The target is a DUF982 domain-containing protein from Mesorhizobium, with the sequence: MSELILPTPMRIKPHGSDTIRDVATLRDASEILIDWRQAKRGPFYQAAREKVEAALETQRGAAEAQEAFAALCSHAGVLVR

The starting binder is a nanobody: QVQLQESGGGLVQPGGSLRLSCAASGRTSSILIMGWFRQAPGKGREFVASIRLISGRTDYTDSVKGRFTISRDNAKNTMYLQMNNLKPEDTATYYCARIPFSSRNPRDPREAHWGQGTQVTVSS

Modelled complex:
Amino acid sequence: MSELILPTPMRIKPHGSDTIRDVATLRDASEILIDWRQAKRGPFYQAAREKVEAALETQRGAAEAQEAFAALCSHAGVLVR
Amino acid sequence: QVQLQESGGGLVQPGGSLRLSCAASGRTSSILIMGWFRQAPGKGREFVASIRLISGRTDYTDSVKGRFTISRDNAKNTMYLQMNNLKPEDTATYYCARIPFSSRNPRDPREAHWGQGTQVTVSS
């Protein structure tokens, strides 16, 4: 039970996928980041990675990590409402 | 501040089996990908297998596919490598590794954080 639960669950449709993935925890977010295309790993990705990694390590900052991850997903056009 | 401790190596005859274990301790909450690399004398370290701890998705180098099985027990923070039908070419020091989840190439030994290694020797 060391996974951080996001304040608001997210729904993501990754590029090249025909499925929507539910993201309820930072560990779920990390699975999406692992699959993020190398060529698309710009500043938004780096910010999300840093915040998610820090939150997993310290067990704090889930809201900040979610904010950075949501910005990445919005920028990439994969966030589903 | 993650410590990785390998065990289970030894001397075995060709065709034999060994099971390697890697126990992770310390700040393990951020470990998402673990794997095994190996190094024969005078050679570089090469990728053997990896597993994503959440999804269970695995990856294997071609030379071990069908013979080696990587698995994990998340409750024990332990990863395993079951090695069957061992061959002399499998002789190496085997290293448990933490692979950063942002790694550009998970098979690249330069991006991994290593344990101390355990010797596997396959000899008649």

Numbering runs sequentially along each chain and follows no antibody scheme. All structures here are computed, and each effect on binding is a judgment drawn from a predicted interface, not a measurement.

The site is largely helical, with hydrophobic L33, I34 and L56 set among charged residues. The nanobody's CDR1 loop lies by target R27, L56 and E57, while R52 of CDR2 forms salt bridges with target E31 and D35. In CDR3, F101 rests against target L33, I34, R49 and E53, and the following residues make backbone hydrogen bonds to target Q38 and R41. Each round alters the incumbent, the best design so far, and is compared with it.

Round 1 makes the change S102Y in CDR3, and predicted affinity increases. Serine makes a backbone hydrogen bond to target R41 and touches R49. Tyrosine keeps both contacts and also reaches target E53, so its ring probably helps by covering more of the helix. Y102 is carried forward.

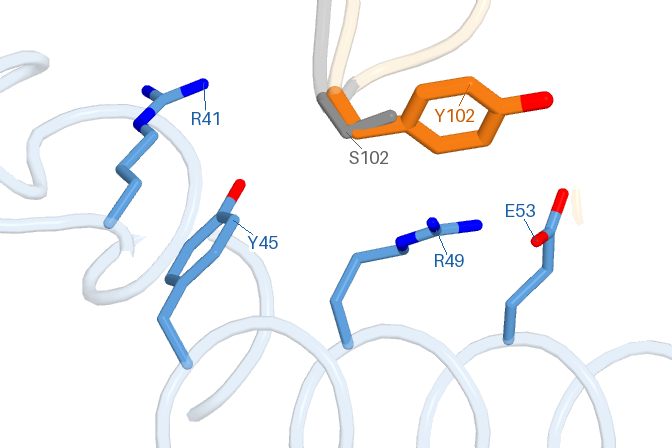
S102Y is shown with the old side chain in gray, the new one in orange, and target R41, Y45, R49 and E53 in blue. The close-ups each come from a single predicted structure, whose polar contacts are dashed; a bond that most other predictions lack is treated as absent in the text.

Round 2 tries R57E in CDR2, and predicted affinity falls sharply. The arginine only grazes target D35, yet the glutamate variant cannot be placed reliably on the target. Repulsion between the new carboxylate and D35 is a plausible cause. R57 stays.

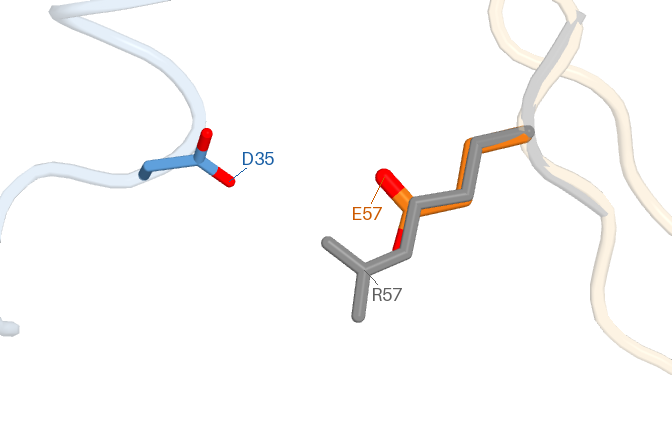
R57E is laid onto the earlier design's pose beside target D35.

With Y102F in round 3, the modelled interface deteriorates greatly. Tyrosine lies against target R49 and E53, whereas the phenylalanine variant has no dependable binding mode. Only a hydroxyl separates the two, which suggests that a polar tip matters on this charged surface. Y102 is retained.

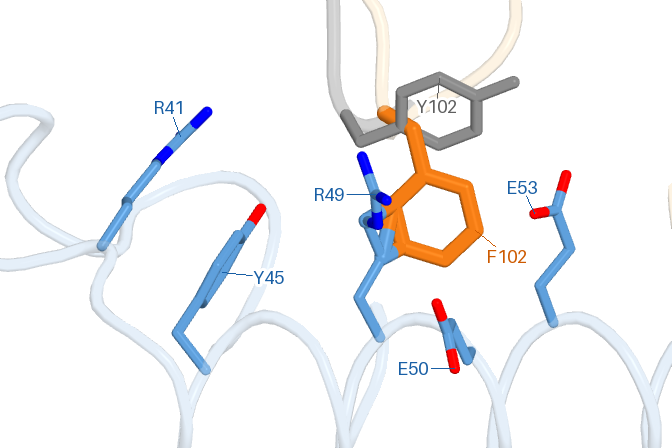
Y102F appears with target R41, Y45, R49, E50 and E53.

Round 4 introduces R98Y in CDR3, and predicted affinity is about the same. The arginine's salt bridge to target E53 disappears, and tyrosine finds no lasting contact in its place. That bridge therefore seems to contribute little here. The incumbent keeps R98.

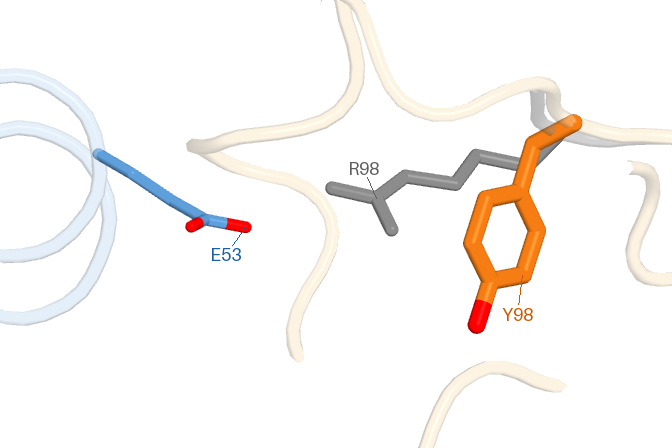
R98Y is shown near target E53.

Round 5 combines S29D in CDR1 with R98D and F101L in CDR3, and predicted affinity is much lower. In the incumbent, S29 hydrogen-bonds with target R27 and L56, R98 pairs with target E53, and F101 covers the patch around target L33 and I34. The variant's placement is uncertain. An aspartate at 98 could repel E53, and leucine could underfill the patch, but these effects cannot be separated. No change is kept.

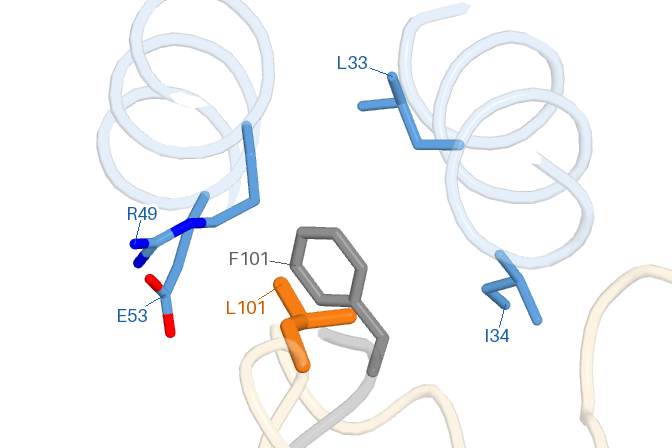
F101L is overlaid on the earlier pose among target L33, I34, R49 and E53.

Round 6 combines S29L, I54L and R98K, one in each CDR, and the modelled interface improves. L29 keeps the backbone hydrogen bond to target R27 and trades serine's bond to the L56 backbone for contact with the target's N-terminal M1, S2 and E3. L54 meets target R27 and E31, as isoleucine does, and K98 moves the salt bridge from target E53 to E57.

CDR1 also engages more widely: binder R27 hydrogen-bonds to the backbone of target E57, while binder I31 and L32 contact target R27. This round alone cannot apportion the gain, and all three changes enter the incumbent.

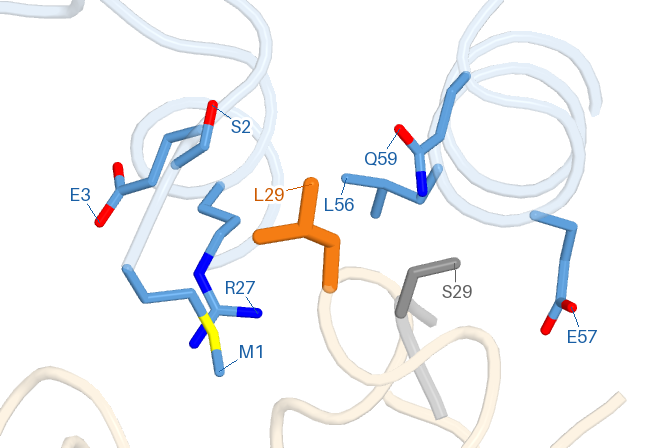
S29L is shown with target M1, S2, E3, R27, L56, E57 and Q59.

Round 7 brings S30V in CDR1 together with R52T and L54E in CDR2, and predicted affinity decreases steeply. No trustworthy pose emerges. Valine lacks the hydroxyl that lets serine bond to target E57, threonine cannot replace the salt bridges to target E31 and D35, and glutamate puts an acid where leucine touches E31. Any of these might contribute, and the incumbent stands.

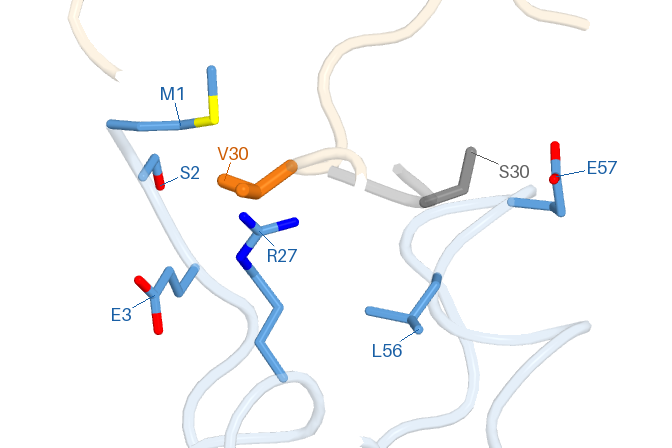
S30V is laid onto the earlier pose near target R27, L56 and E57.

After L54Y in round 8, predicted affinity is essentially unchanged. Tyrosine preserves leucine's contacts with target R27 and E31 and adds a hydrogen bond to D28. Meanwhile, binder L29 leaves target S2 and E3 for E57, and binder R27 loses its bond to that glutamate's backbone. Gains and losses may cancel, and L54 remains.

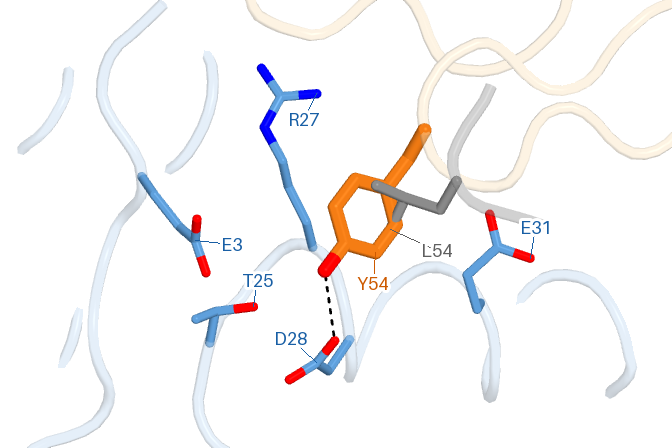
L54Y appears beside target R27, D28 and E31.

Round 9 applies R52M, K98A and F101E, and the modelled interface deteriorates severely. The variant has no reliable placement. It lacks the positive charges that pair with target E31, D35 and E57, and it has a carboxylate in place of the ring lying against target L33, I34 and E53. Both lost charge pairing and lost hydrophobic contact are likely costs. The changes are discarded.

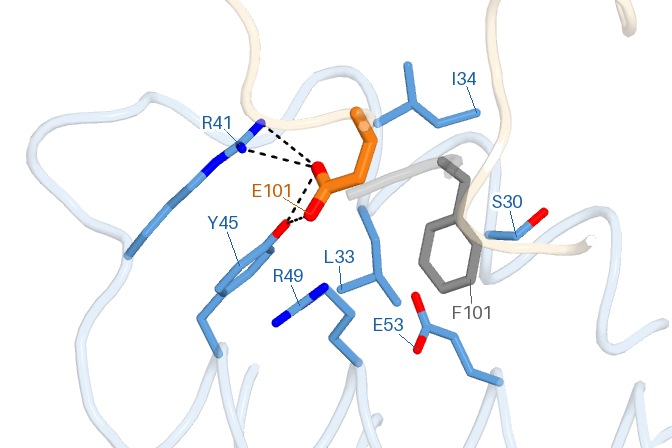
F101E is shown among target S30, L33, I34, R49 and E53.

With R52W, L54Y and R104S in round 10, predicted affinity is far lower. The new contacts cannot be read with confidence. Since L54Y alone is neutral, suspicion falls on the other two changes: tryptophan cannot form salt bridges with target E31 and D35, and serine lacks the long CDR3 side chain that leans on target Q38. The incumbent is unchanged.

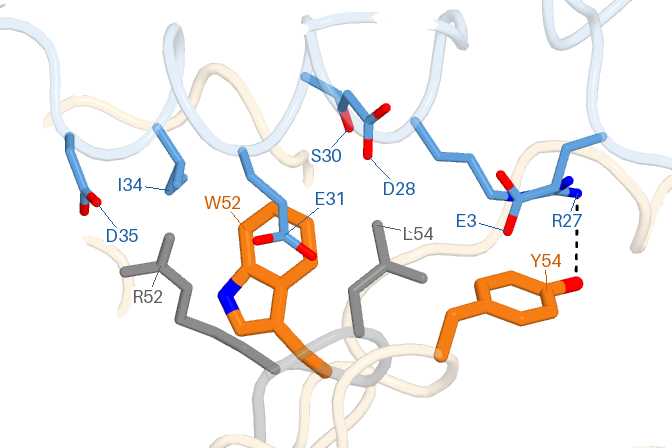
L54Y and R52W appear with target R27, D28, E31, I34 and D35.

Round 11 makes the reversion L29S, and predicted affinity falls a long way. Serine regains hydrogen bonds to target L56 and Q59 but gives up leucine's contact with the target's N-terminus, and the salt bridge from binder K98 to target E57 also goes. This isolates L29 as important in the incumbent, perhaps because its hydrophobic bulk helps seat CDR1. Leucine stays.

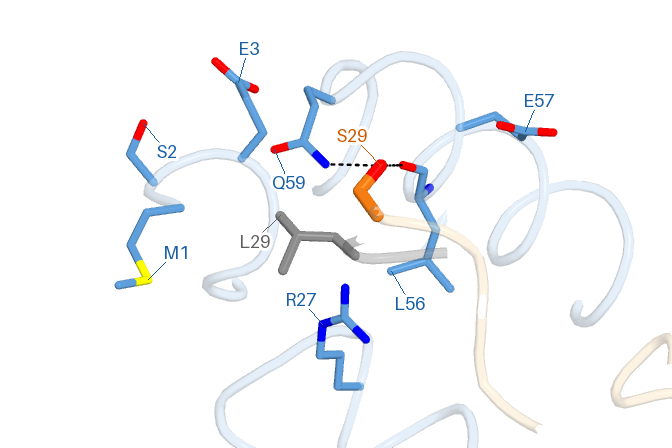
L29S is shown with target M1, S2, E3, R27, L56 and Q59.

Round 12 tests I33R in CDR1 with R52L and F101W, and predicted affinity decreases. R33 only brushes target I34, against which isoleucine fits closely. L52 still touches I34 but forfeits the salt bridges to target E31 and D35. W101 retains phenylalanine's contacts and adds a hydrogen bond to target E53, so the patch appears to have room for a larger ring, although tryptophan's own effect is unknown. None is adopted.

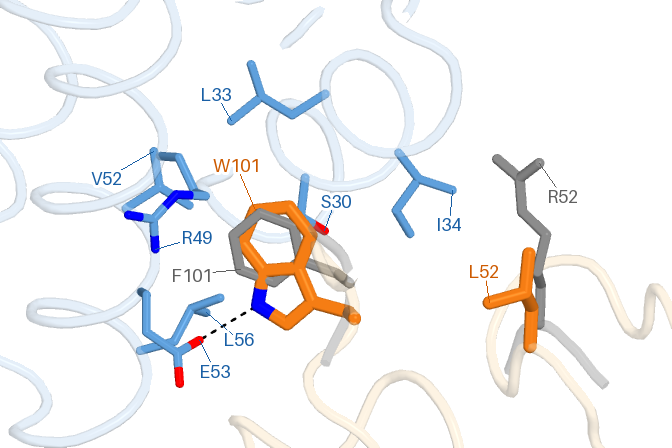
F101W and R52L appear with target L33, I34, R49, V52 and E53.

Round 13 joins S30A and L32F in CDR1 to S103R in CDR3, and predicted affinity is much lower. The binder shifts on the target. Alanine loses serine's contacts with target L56 and E57, while phenylalanine loses leucine's with target R27 and S30 and merely skims E57. R103 finds no stable partner. The ring may be too bulky for its place, but no change is isolated, and all are dropped.

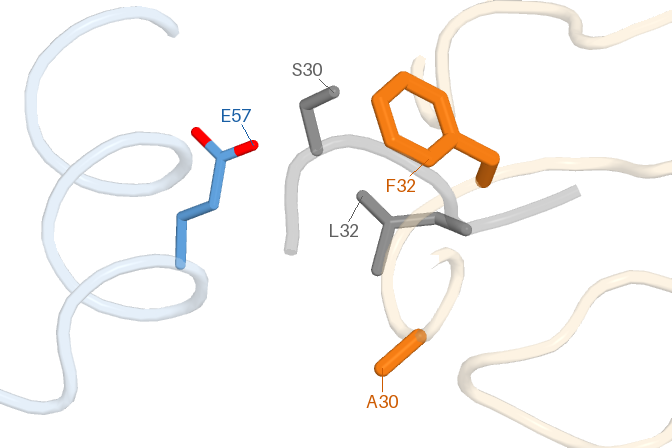
L32F and S30A are shown near target E57, with the old binder laid onto the new pose.

Round 14 makes the single change F101M, and the modelled interface deteriorates. Methionine reaches most of the same patch but misses target V52, and binder L29 loses contacts with target S2, E3 and R27. A flexible chain probably fills this surface less well than a broad, rigid ring. F101 is kept.

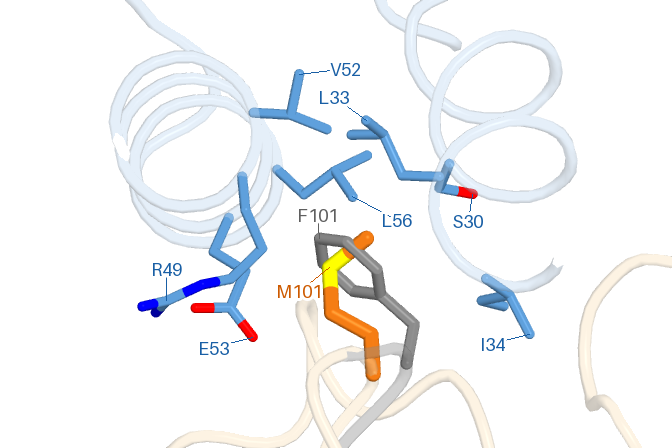
F101M is shown among target S30, L33, I34, R49, V52, E53 and L56.

With the reversion Y102S in round 15, predicted affinity decreases greatly. In the present incumbent, tyrosine both lies against target E53 and hydrogen-bonds to it. Serine holds on to target R41 and R49 but makes no contact with E53. Taken with Y102F, this suggests that the position needs the ring's reach and the hydroxyl together. Y102 remains.

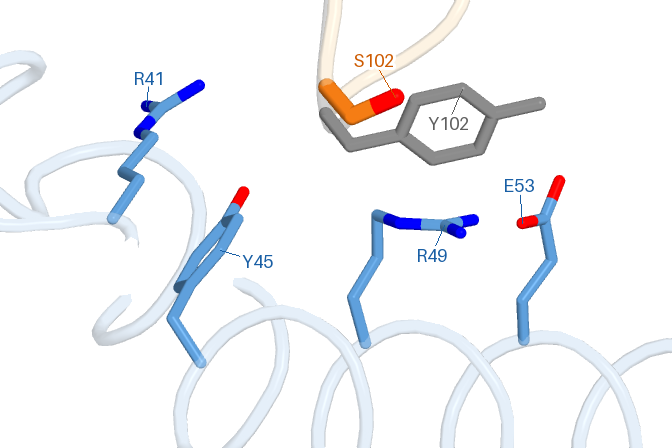
Y102S appears with target R41, Y45, R49 and E53.

Round 16 tries Y102R, and predicted affinity falls steeply. Arginine forms a salt bridge with target E53, but it brings positive charge close to target R49 and loses the backbone hydrogen bond to R41. Neutral, polar tyrosine seems better suited to lying beside opposite charges, and it is retained.

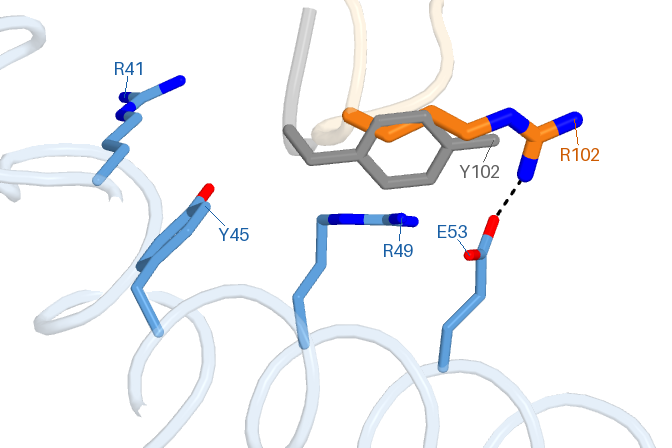
Y102R is shown beside target R41, Y45, R49 and E53.

Round 17 introduces S103G, and predicted affinity is far lower. Serine has only glancing contact with target Q38 and R41, and glycine even gains a backbone hydrogen bond to R41, so the local contacts do not explain the result. CDR1 loses contacts with target E3, R27 and L56, possibly because a more flexible CDR3 alters the overall fit. S103 stays.

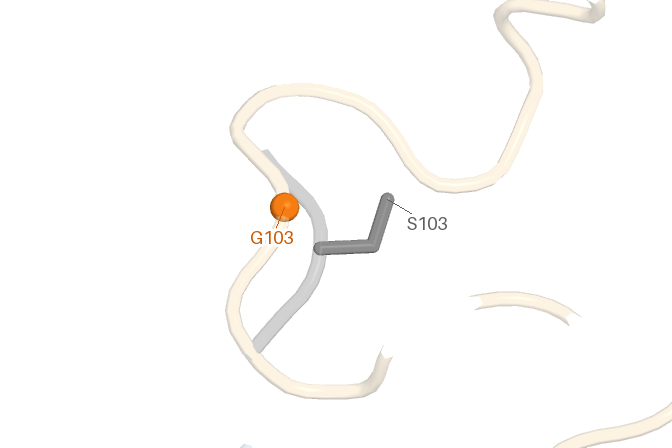
S103G is shown with no target residue close enough to be drawn.

Round 18 combines T28S in CDR1 with L54M and Y102D, and the modelled interface deteriorates sharply. The variant settles into no convincing pose. In the incumbent, T28 hardly meets the target and L54 rests on target R27 and E31. Y102D is the likeliest cause, since it removes the ring and would put an acid near target E53, although it is not tested alone. The incumbent stands.

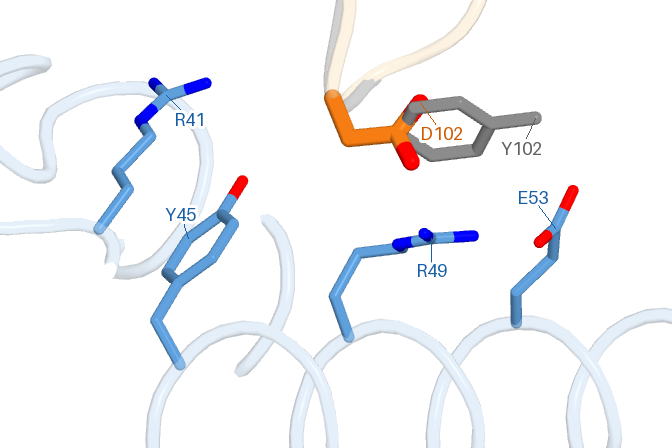
Y102D is overlaid on the earlier pose with target R41, Y45, R49 and E53.

Round 19 makes the change L32I in CDR1, and predicted affinity rises. Isoleucine keeps leucine's contacts with target R27 and S30 and adds L56, while binder L29 gains side-chain contact with target R27 and leaves S2. The hydrogen bond from binder S30 to target E57 is lost, as is a salt bridge from binder R57 to target D35. A better hydrophobic fit from the β-branched side chain may outweigh those losses. I32 is carried forward.

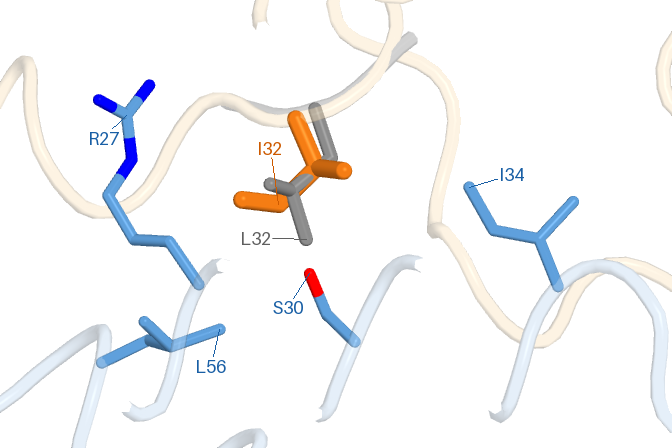
L32I appears with target R27, S30, I34 and L56.

The best design overall carries S29L, L32I, I54L, R98K and S102Y. Its interface is modelled with confidence, and its predicted affinity is far higher than that of the starting nanobody.

Its sequence is: QVQLQESGGGLVQPGGSLRLSCAASGRTLSIIIMGWFRQAPGKGREFVASIRLLSGRTDYTDSVKGRFTISRDNAKNTMYLQMNNLKPEDTATYYCAKIPFYSRNPRDPREAHWGQGTQVTVSS

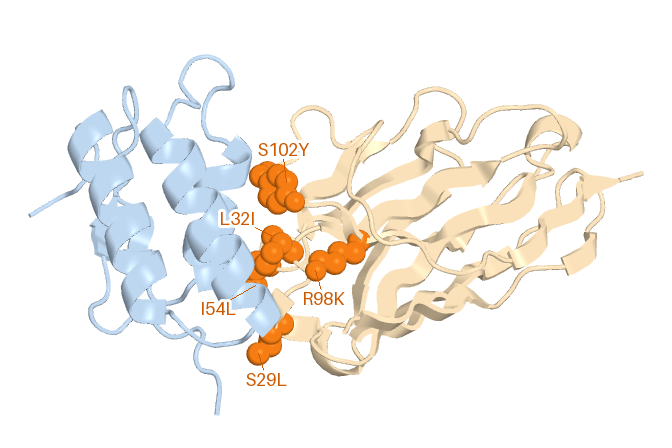
The whole final complex is shown with the target in pale blue, the binder in pale orange, and the side chains that differ from the start as orange spheres.

Against this target, the predictions favor adjacent aromatic residues in CDR3. Phenylalanine at binder position 101 covers target L33, I34, V52 and L56, and tyrosine at 102 lies along target R49 and E53, hydrogen-bonding to the latter. In CDR1 they favor aliphatic side chains, with leucine at 29 beside target R27 and isoleucine at 32 reaching target L56. They also favor keeping arginines at 52 and 57 near acidic target E31 and D35, although the evidence for R52 comes only from combined changes. Positions 54 and 98 appear more tolerant, each accepting tyrosine with little effect.

The predictions argue against an acid at binder position 57, serine at 29, methionine at 101, glycine at 103 and every replacement tried for Y102. They give little reason to add a hydrogen bond or salt bridge at the expense of a well-fitted aromatic or aliphatic side chain.